Client: My target is the large ribosomal subunit protein mL49 from Mucoromycotina: MLRSLTLLARRSYTTANNAPSYFVSRTSNNGIPVYTDFKNGGTQHLTIIRRIEGDAEALKNEIVALFPDAPSNFARVNPVNNHIILKGIHMNEIKEWLIQKGF

The starting binder is a 120-residue nanobody: EVQLVESGGGLVQPGGSLTLSCAASGSISDFDIMAWYRQAPGKKRELVAEIFRNGDTDYMDSVKGRFTISRDNAKNSVYLQMNSLRAEDTAVYYCAAIDYDYDPNPTQHWGQGTLVTVSS

Modelled complex:
Amino acid sequence: MLRSLTLLARRSYTTANNAPSYFVSRTSNNGIPVYTDFKNGGTQHLTIIRRIEGDAEALKNEIVALFPDAPSNFARVNPVNNHIILKGIHMNEIKEWLIQKGF
Amino acid sequence: EVQLVESGGGLVQPGGSLTLSCAASGSISDFDIMAWYRQAPGKKRELVAEIFRNGDTDYMDSVKGRFTISRDNAKNSVYLQMNSLRAEDTAVYYCAAIDYDYDPNPTQHWGQGTLVTVSS
């Protein structure tokens, strides 16, 4: 039972990394480029993902899948600078997920 | 509405330096991003450098180590120090201010541009 779930997770994990349509580059301090921004005096929060080369919409769609309870306006891409903007504080989860993806 | 006015462009020889300035008509401290873009003839506008509200900066690869973005919130101004200029840096340079609203569309303001020509 447990071995089957581990195998599926490993296979899915490996397949997802073979040919990404996007790339996320590290900052100059070798960090994952995810920011938190506080708006409206600190009562509104945004999580911003930067340094995305290629298909930011594909990356956004993968990230949205991590949050199945999120509202329909949870995430967007700014096409001018290729940033992904999420509502709420998700910096740690996104950083860990990007590391697991190989970035 | 904030208005942005670029200055400091001109003709310079390869290897030379220029400092571009962007003066804002209002406060720049509330924007998430202040940025410089450039557009060469026949090419799409491309991001050159950006500075975030928290002071972090990002640069396109071809200008890293040669260009420095900075800002002075008290003067409502943004600067681009350009060193070791190359012919491929020739473009109209635009200042931009971007605020990521809680709404789905960002608010974006653009300057008129200042021409930088790098030629012998």

Numbering runs sequentially along each chain, without an antibody scheme. How does this design sit?

Consultant: All structures and outcomes here are computed, and none comes from an assay. The binder's CDR3 lies across the target's strands, with Y100 against target I48, N78, H83 and I85. In CDR2, F52 rests on target R50 and H83, R53 pairs with target D37, and D58 pairs with target R50 and R51. Each variant is compared with the template, meaning the best design so far.

Client: Binder I98, in CDR3, only grazes target N78 and N81. Which way does I98L shift affinity?

Consultant: Downward, by prediction, so the template stays. The variant has no reliable pose, leaving no contacts to explain the loss. Isoleucine's branching near the backbone may help support the loop's base.

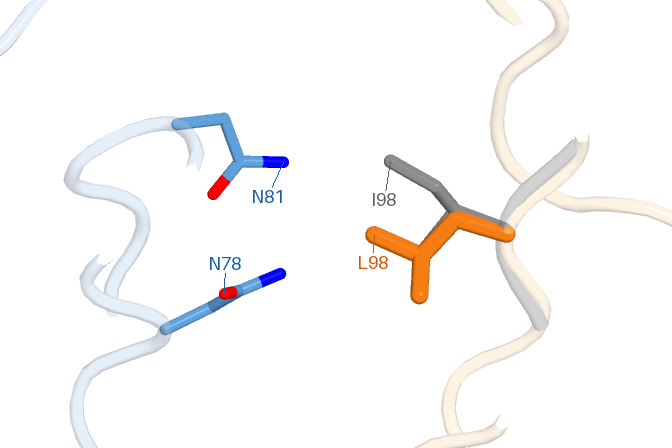
I98L beside target N78 and N81, with the old side chain gray, the new one orange and target residues blue. In every panel, a dashed line is a polar contact in that particular model; the description keeps to bonds found in a majority of the models.

Client: Binder Y102, in CDR3, lies against target Q44, L46 and K87. How would you characterise Y102T?

Consultant: Neutral: predicted binding is about the same, and the template keeps tyrosine. Threonine merely brushes target R76, while binder N54 and Y59 gain backbone hydrogen bonds to target Y35 and R51. These may offset the lost ring contacts.

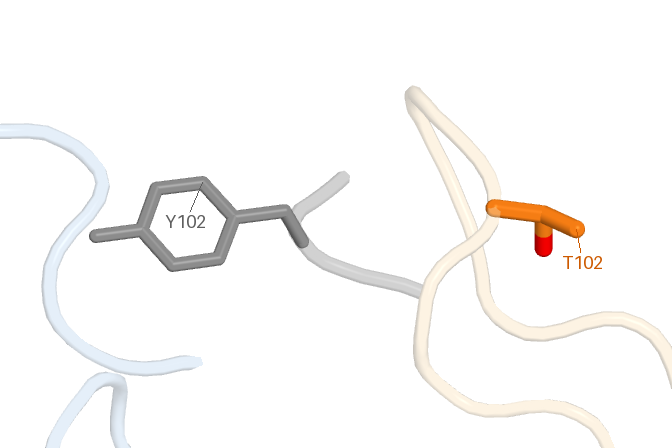
Y102T, with the old binder laid onto the new pose and no target residue near enough to draw.

Client: In CDR3, P104 makes a backbone hydrogen bond to target R76. Does P104W improve, impair or maintain binding?

Consultant: It is predicted to improve binding, and becomes the template. Tryptophan settles against target Q44, I85 and K87, and binder E50 gains a salt bridge to target R50. The benefit could come from the added packing, from releasing proline's constraint on the loop, or both.

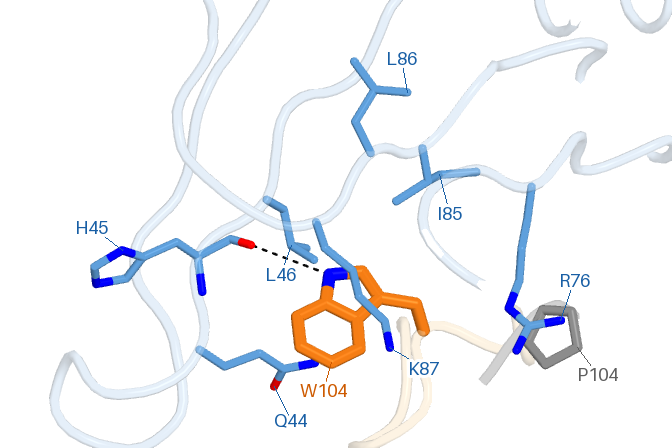
P104W near target Q44, R76, I85 and K87, with the old binder laid onto the new pose.

Client: In CDR2, R53 pairs with target D37 and touches F38 and K39. Binder D58 pairs with target R50 and R51 and hydrogen-bonds to S28. Do R53N and D58H together help or hurt?

Consultant: They hurt predicted binding badly, and neither is kept. No dependable pose emerges. Removing both charged partners plausibly unseats CDR2, though the blame cannot be divided between the substitutions.

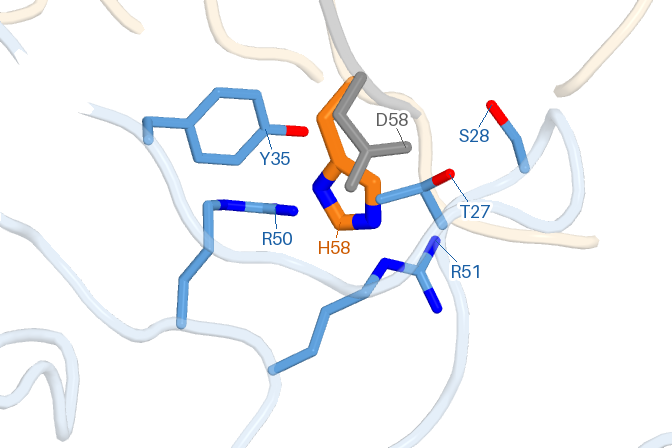
D58H near target S28, R50 and R51, with the variant laid onto the earlier pose.

Client: Binder D32, in CDR1, forms a salt bridge with target K39 but sits near target D37. Where does D32T move affinity?

Consultant: Upward, in the predictions, and T32 joins the template. Threonine touches target D37 and hydrogen-bonds to it. Replacing repulsion between acids with a hydrogen bond seems worth more than the lost salt bridge.

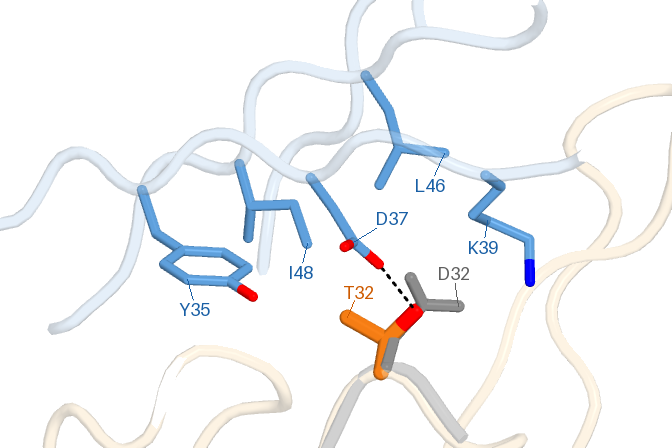
D32T with target Y35, D37 and K39.

Client: Binder D58 still engages target T27, S28, R50 and R51. What is the effect of D58I?

Consultant: Unfavourable: modelled binding suffers, so aspartate stays. Isoleucine only leans on target R50, and binder K64 loses its hydrogen bond to the backbone of target S28. A hydrocarbon side chain cannot replace the salt bridges or hydrogen bonds, which probably explains the drop.

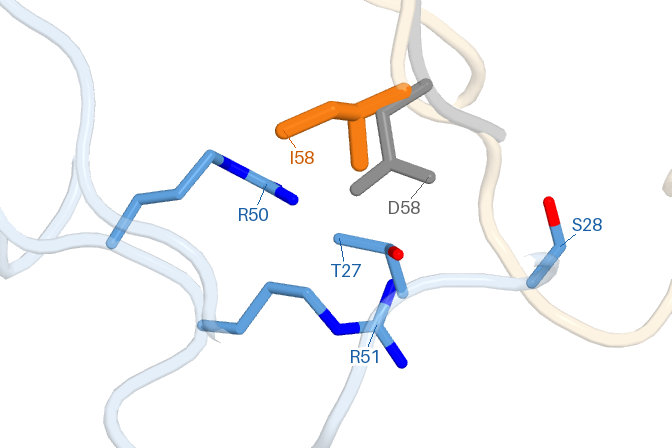
D58I with target T27, S28, R50 and R51.

Client: In CDR2, F52 now rests against target Y35 and R50. What is your estimate for F52E?

Consultant: It is expected to impair binding severely, and F52 is retained. The variant finds no convincing pose. An acid near arginine might look attractive, but this spot probably needs the broad, flat surface of a ring.

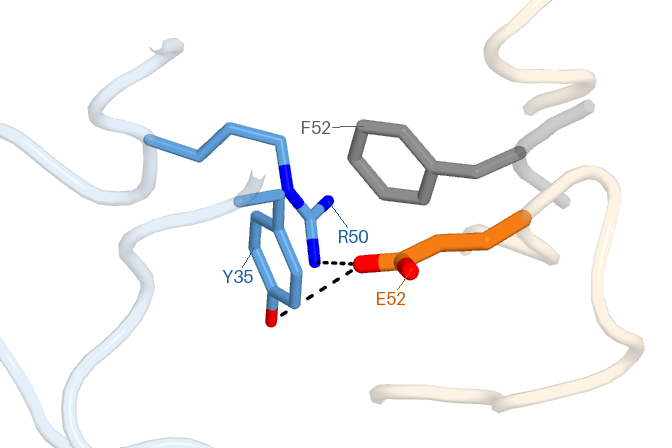
F52E with target Y35 and R50.

Client: Binder W104 now touches target Q44, L46 and K87, with hydrogen bonds to H45 and R76. Does W104V help or hurt?

Consultant: It helps predicted binding, and V104 is carried forward. Valine keeps only the backbone hydrogen bond to target R76, but binder Y100 gains packing against target I48 and N78 and a backbone bond to K39. A compact residue may let the rest of CDR3 seat better.

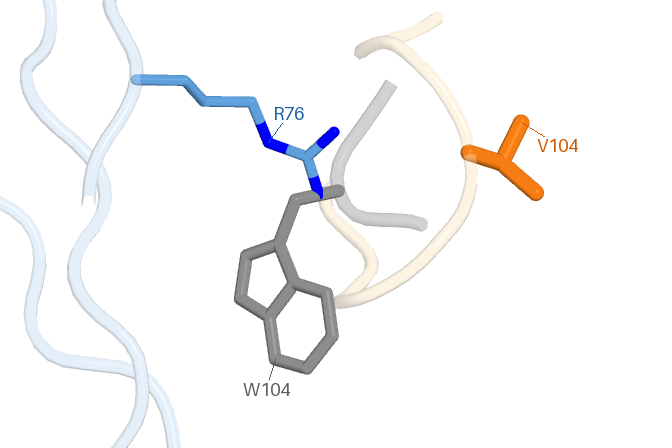
W104V beside target R76, with the old binder laid onto the new pose.

Client: Binder D58 remains bonded to target S28, R50 and R51. In which direction does D58N take affinity?

Consultant: Steeply downward, as computed, so the template is unchanged. Asparagine retains just a hydrogen bond to target R51, and binder K64 loses its bond to target S28. Since the amide is nearly the same shape as aspartate, the negative charge appears to be what matters.

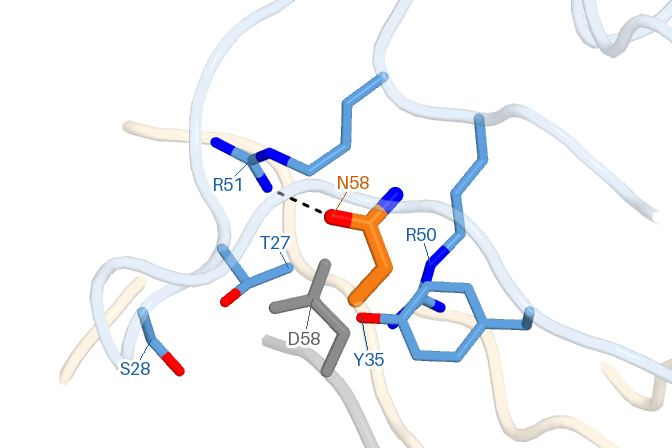
D58N with target T27, S28, R50 and R51.

Client: In CDR3, D99 pairs with target K39, while Y102 lies along target Q44, H45, L46 and K87. How do D99N and Y102S together affect binding?

Consultant: Unfavourably, by prediction, and both are dropped. N99 offers target K39 a hydrogen bond in place of a salt bridge, and binder D101 loses its own salt bridge to that lysine. S102 still touches target Q44 and K87 but leaves H45 and L46. Weaker charge pairing or reduced packing could be responsible.

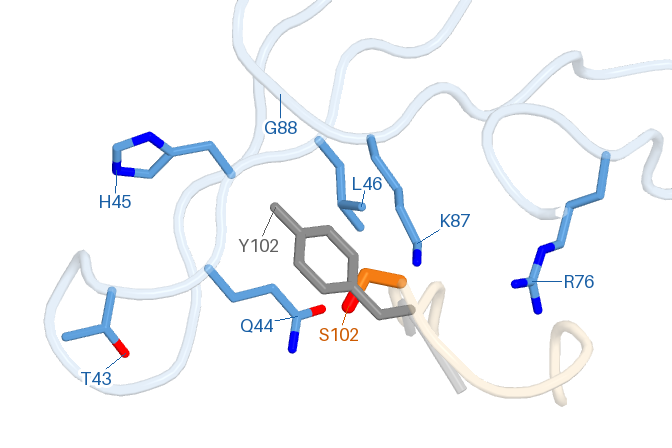
Y102S with target Q44, H45, L46 and K87.

Client: Binder Y102 also bonds through its backbone to target Q44 and R76. Would Y102M improve, impair or maintain binding?

Consultant: It is predicted to impair binding, so tyrosine stays. Methionine contacts target L46, A75, R76, I85 and K87, but gives up the hydrogen bonds to H45 and R76. The flexible, nonpolar chain may draw this residue away from its polar partners.

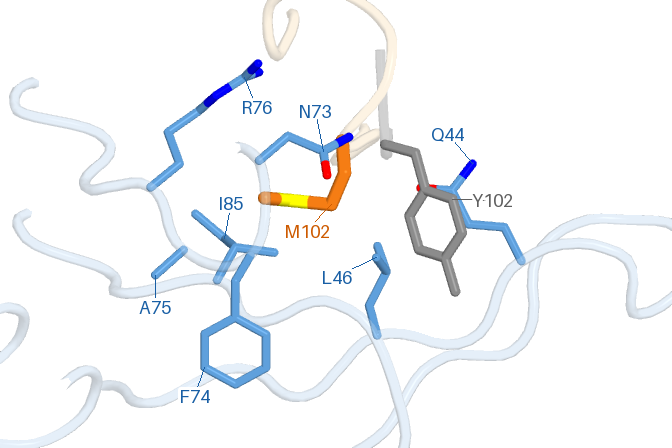
Y102M with target Q44, L46, A75, R76 and I85.

Client: Does Y102Q, replacing that same ring along target Q44, H45, L46 and K87, help or hurt?

Consultant: Neither: computed binding is about level, and the template keeps Y102. Glutamine preserves the backbone bonds to target Q44 and R76 and lies against Q44 and K87. Together with the threonine variant, this suggests the ring is dispensable.

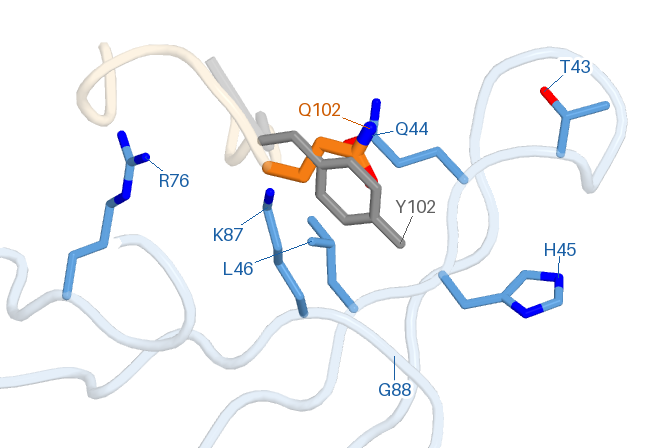
Y102Q with target Q44, H45, R76 and K87.

Client: Binder T32 hydrogen-bonds to target D37, and P106 in CDR3 touches target R76 and N78. Which way do T32D and P106Y together shift affinity?

Consultant: Downward, in the model, and neither is adopted. D32 regains the salt bridge to target K39 but again sits near the like charge of D37. Y106 adds contact with target P79, the pose shifts, and binder E50 loses its salt bridge to target R50. The earlier result at position 32 makes aspartate a suspect, while tyrosine's own effect is unresolved.

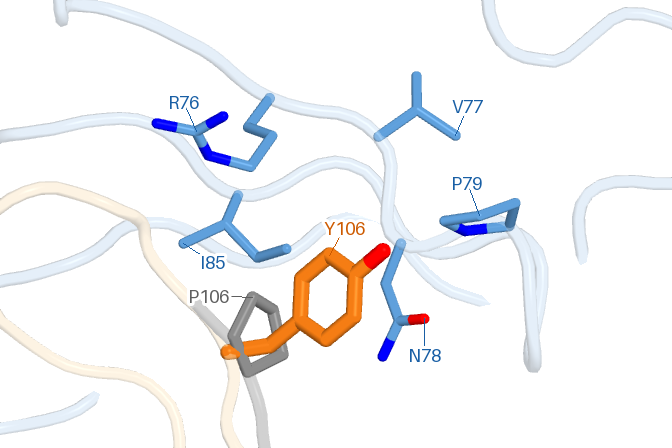
P106Y with target R76, N78 and P79.

Client: Binder D58 pairs with target R50 and R51, while D101 in CDR3 pairs with target K39 and hydrogen-bonds to Q44. How would you characterise D58Y with D101L?

Consultant: Strongly unfavourable for predicted binding, so both aspartates remain. Y58 only rests on target R51, and L101 makes just a backbone bond to target R76. Losing salt bridges in both loops is the likely cause, although D101L's share is not isolated.

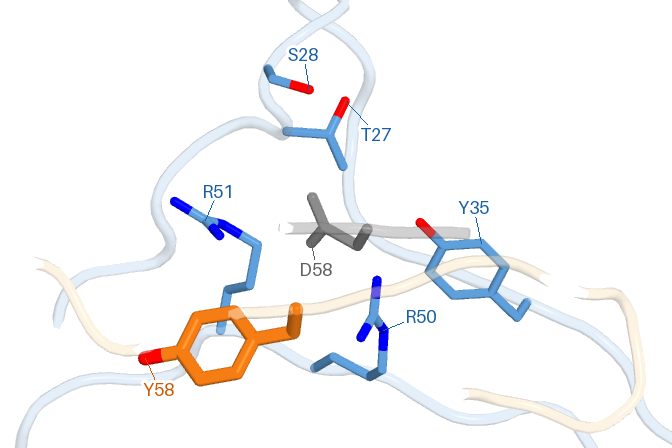
D58Y with target T27, S28, R50 and R51.

Client: In CDR2, D56 touches target Y35, and in CDR3, Q108 touches target V80. What do you estimate for D56E with Q108N?

Consultant: Binding is expected to improve, and both enter the template. N108 stays against target V80 and adds a hydrogen bond to N78. E56 hardly reaches target Y35, but binder R53 and N54 gain backbone bonds to it. The shorter amide may fit better, or CDR2 may settle closer, so neither substitution gets sole credit.

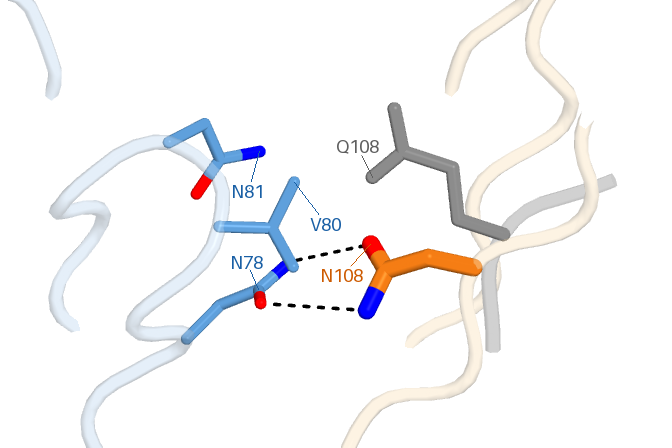
Q108N with target N78, V80 and N81.

Client: Binder N54, in CDR2, now lies against target Y35 and makes a backbone bond to it. Does N54G help or hurt?

Consultant: Neither, as predicted binding barely changes, and N54 stays. Glycine has no lasting target contact, and binder R53 loses its bond to target Y35, while binder N105 gains one to target R76. The changes may balance, or the lost contacts may contribute little.

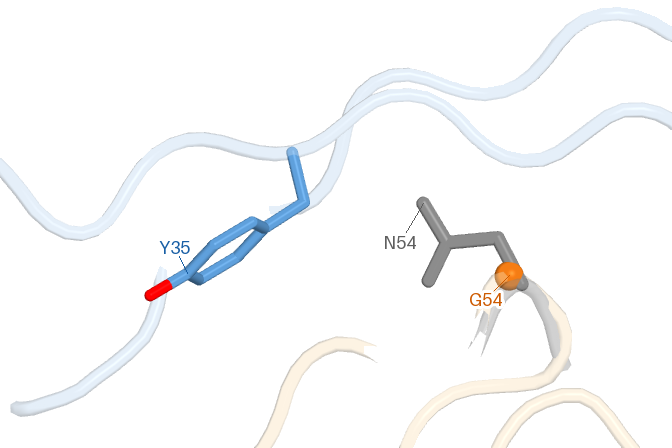
N54G beside target Y35.

Client: Binder V104 makes only its backbone bond to target R76. Where does V104L move affinity?

Consultant: Downward, by prediction, so valine stays. Leucine keeps that bond and adds contact with target A75, R76, I85, L86 and K87. However, binder Y100 loses target I48 and H83 while picking up L46. Extra packing at 104 seems to come at the cost of Y100's fit.

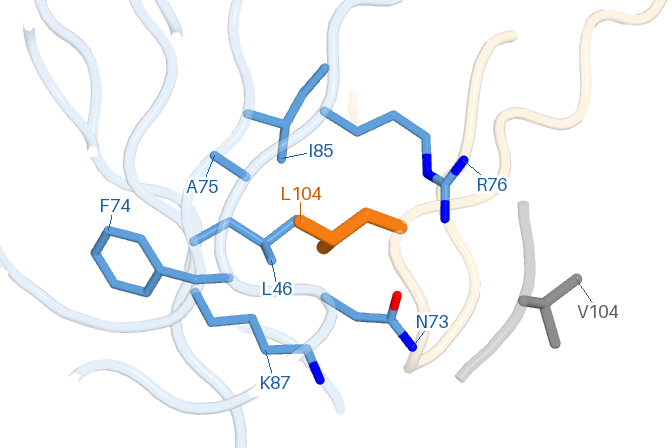
V104L near target A75, R76, I85 and K87, with the old binder laid onto the new pose.

Client: Which design comes out best overall?

Consultant: The one carrying D32T, D56E, P104V and Q108N relative to the start: EVQLVESGGGLVQPGGSLTLSCAASGSISDFTIMAWYRQAPGKKRELVAEIFRNGETDYMDSVKGRFTISRDNAKNSVYLQMNSLRAEDTAVYYCAAIDYDYDVNPTNHWGQGTLVTVSS

It is predicted to bind far better than the starting design, and its interface is modelled with confidence.

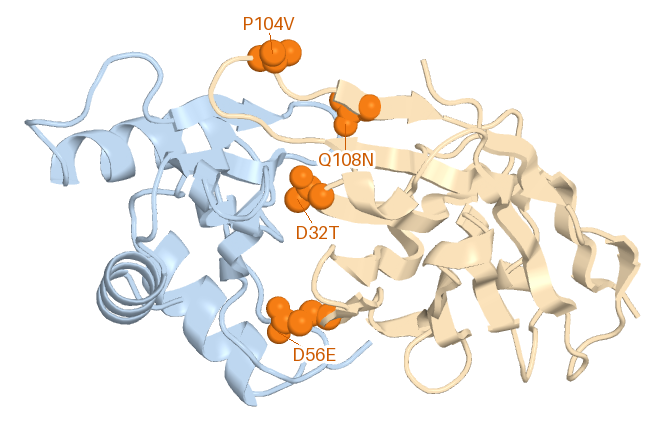
The whole final complex, with the target pale blue, the binder pale orange and side chains that differ from the start as orange spheres.

Client: What does this target want from a binder?

Consultant: In CDR2, the predictions favor aspartate at 58, facing target S28, R50 and R51, and an aromatic ring at 52 against target Y35 and R50. Beside target D37, they favor a small, neutral hydrogen-bonding residue at 32. Binder R53 pairing with target D37, and binder D99 and D101 pairing with target K39, look worth keeping, as do binder E56 and N108, though all of these rest on paired substitutions.

In CDR3, the models favor isoleucine at 98 and a compact valine at 104, which appears to leave Y100 seated against target I48, N78, H83 and I85. That tyrosine's role is inferred from contacts alone. Binder position 54 tolerates glycine, and 102 tolerates threonine or glutamine but fares worse with methionine. The predictions argue against removing the charge at 58, placing an acid at 32 or 52, and adding bulk at 104 that disturbs Y100.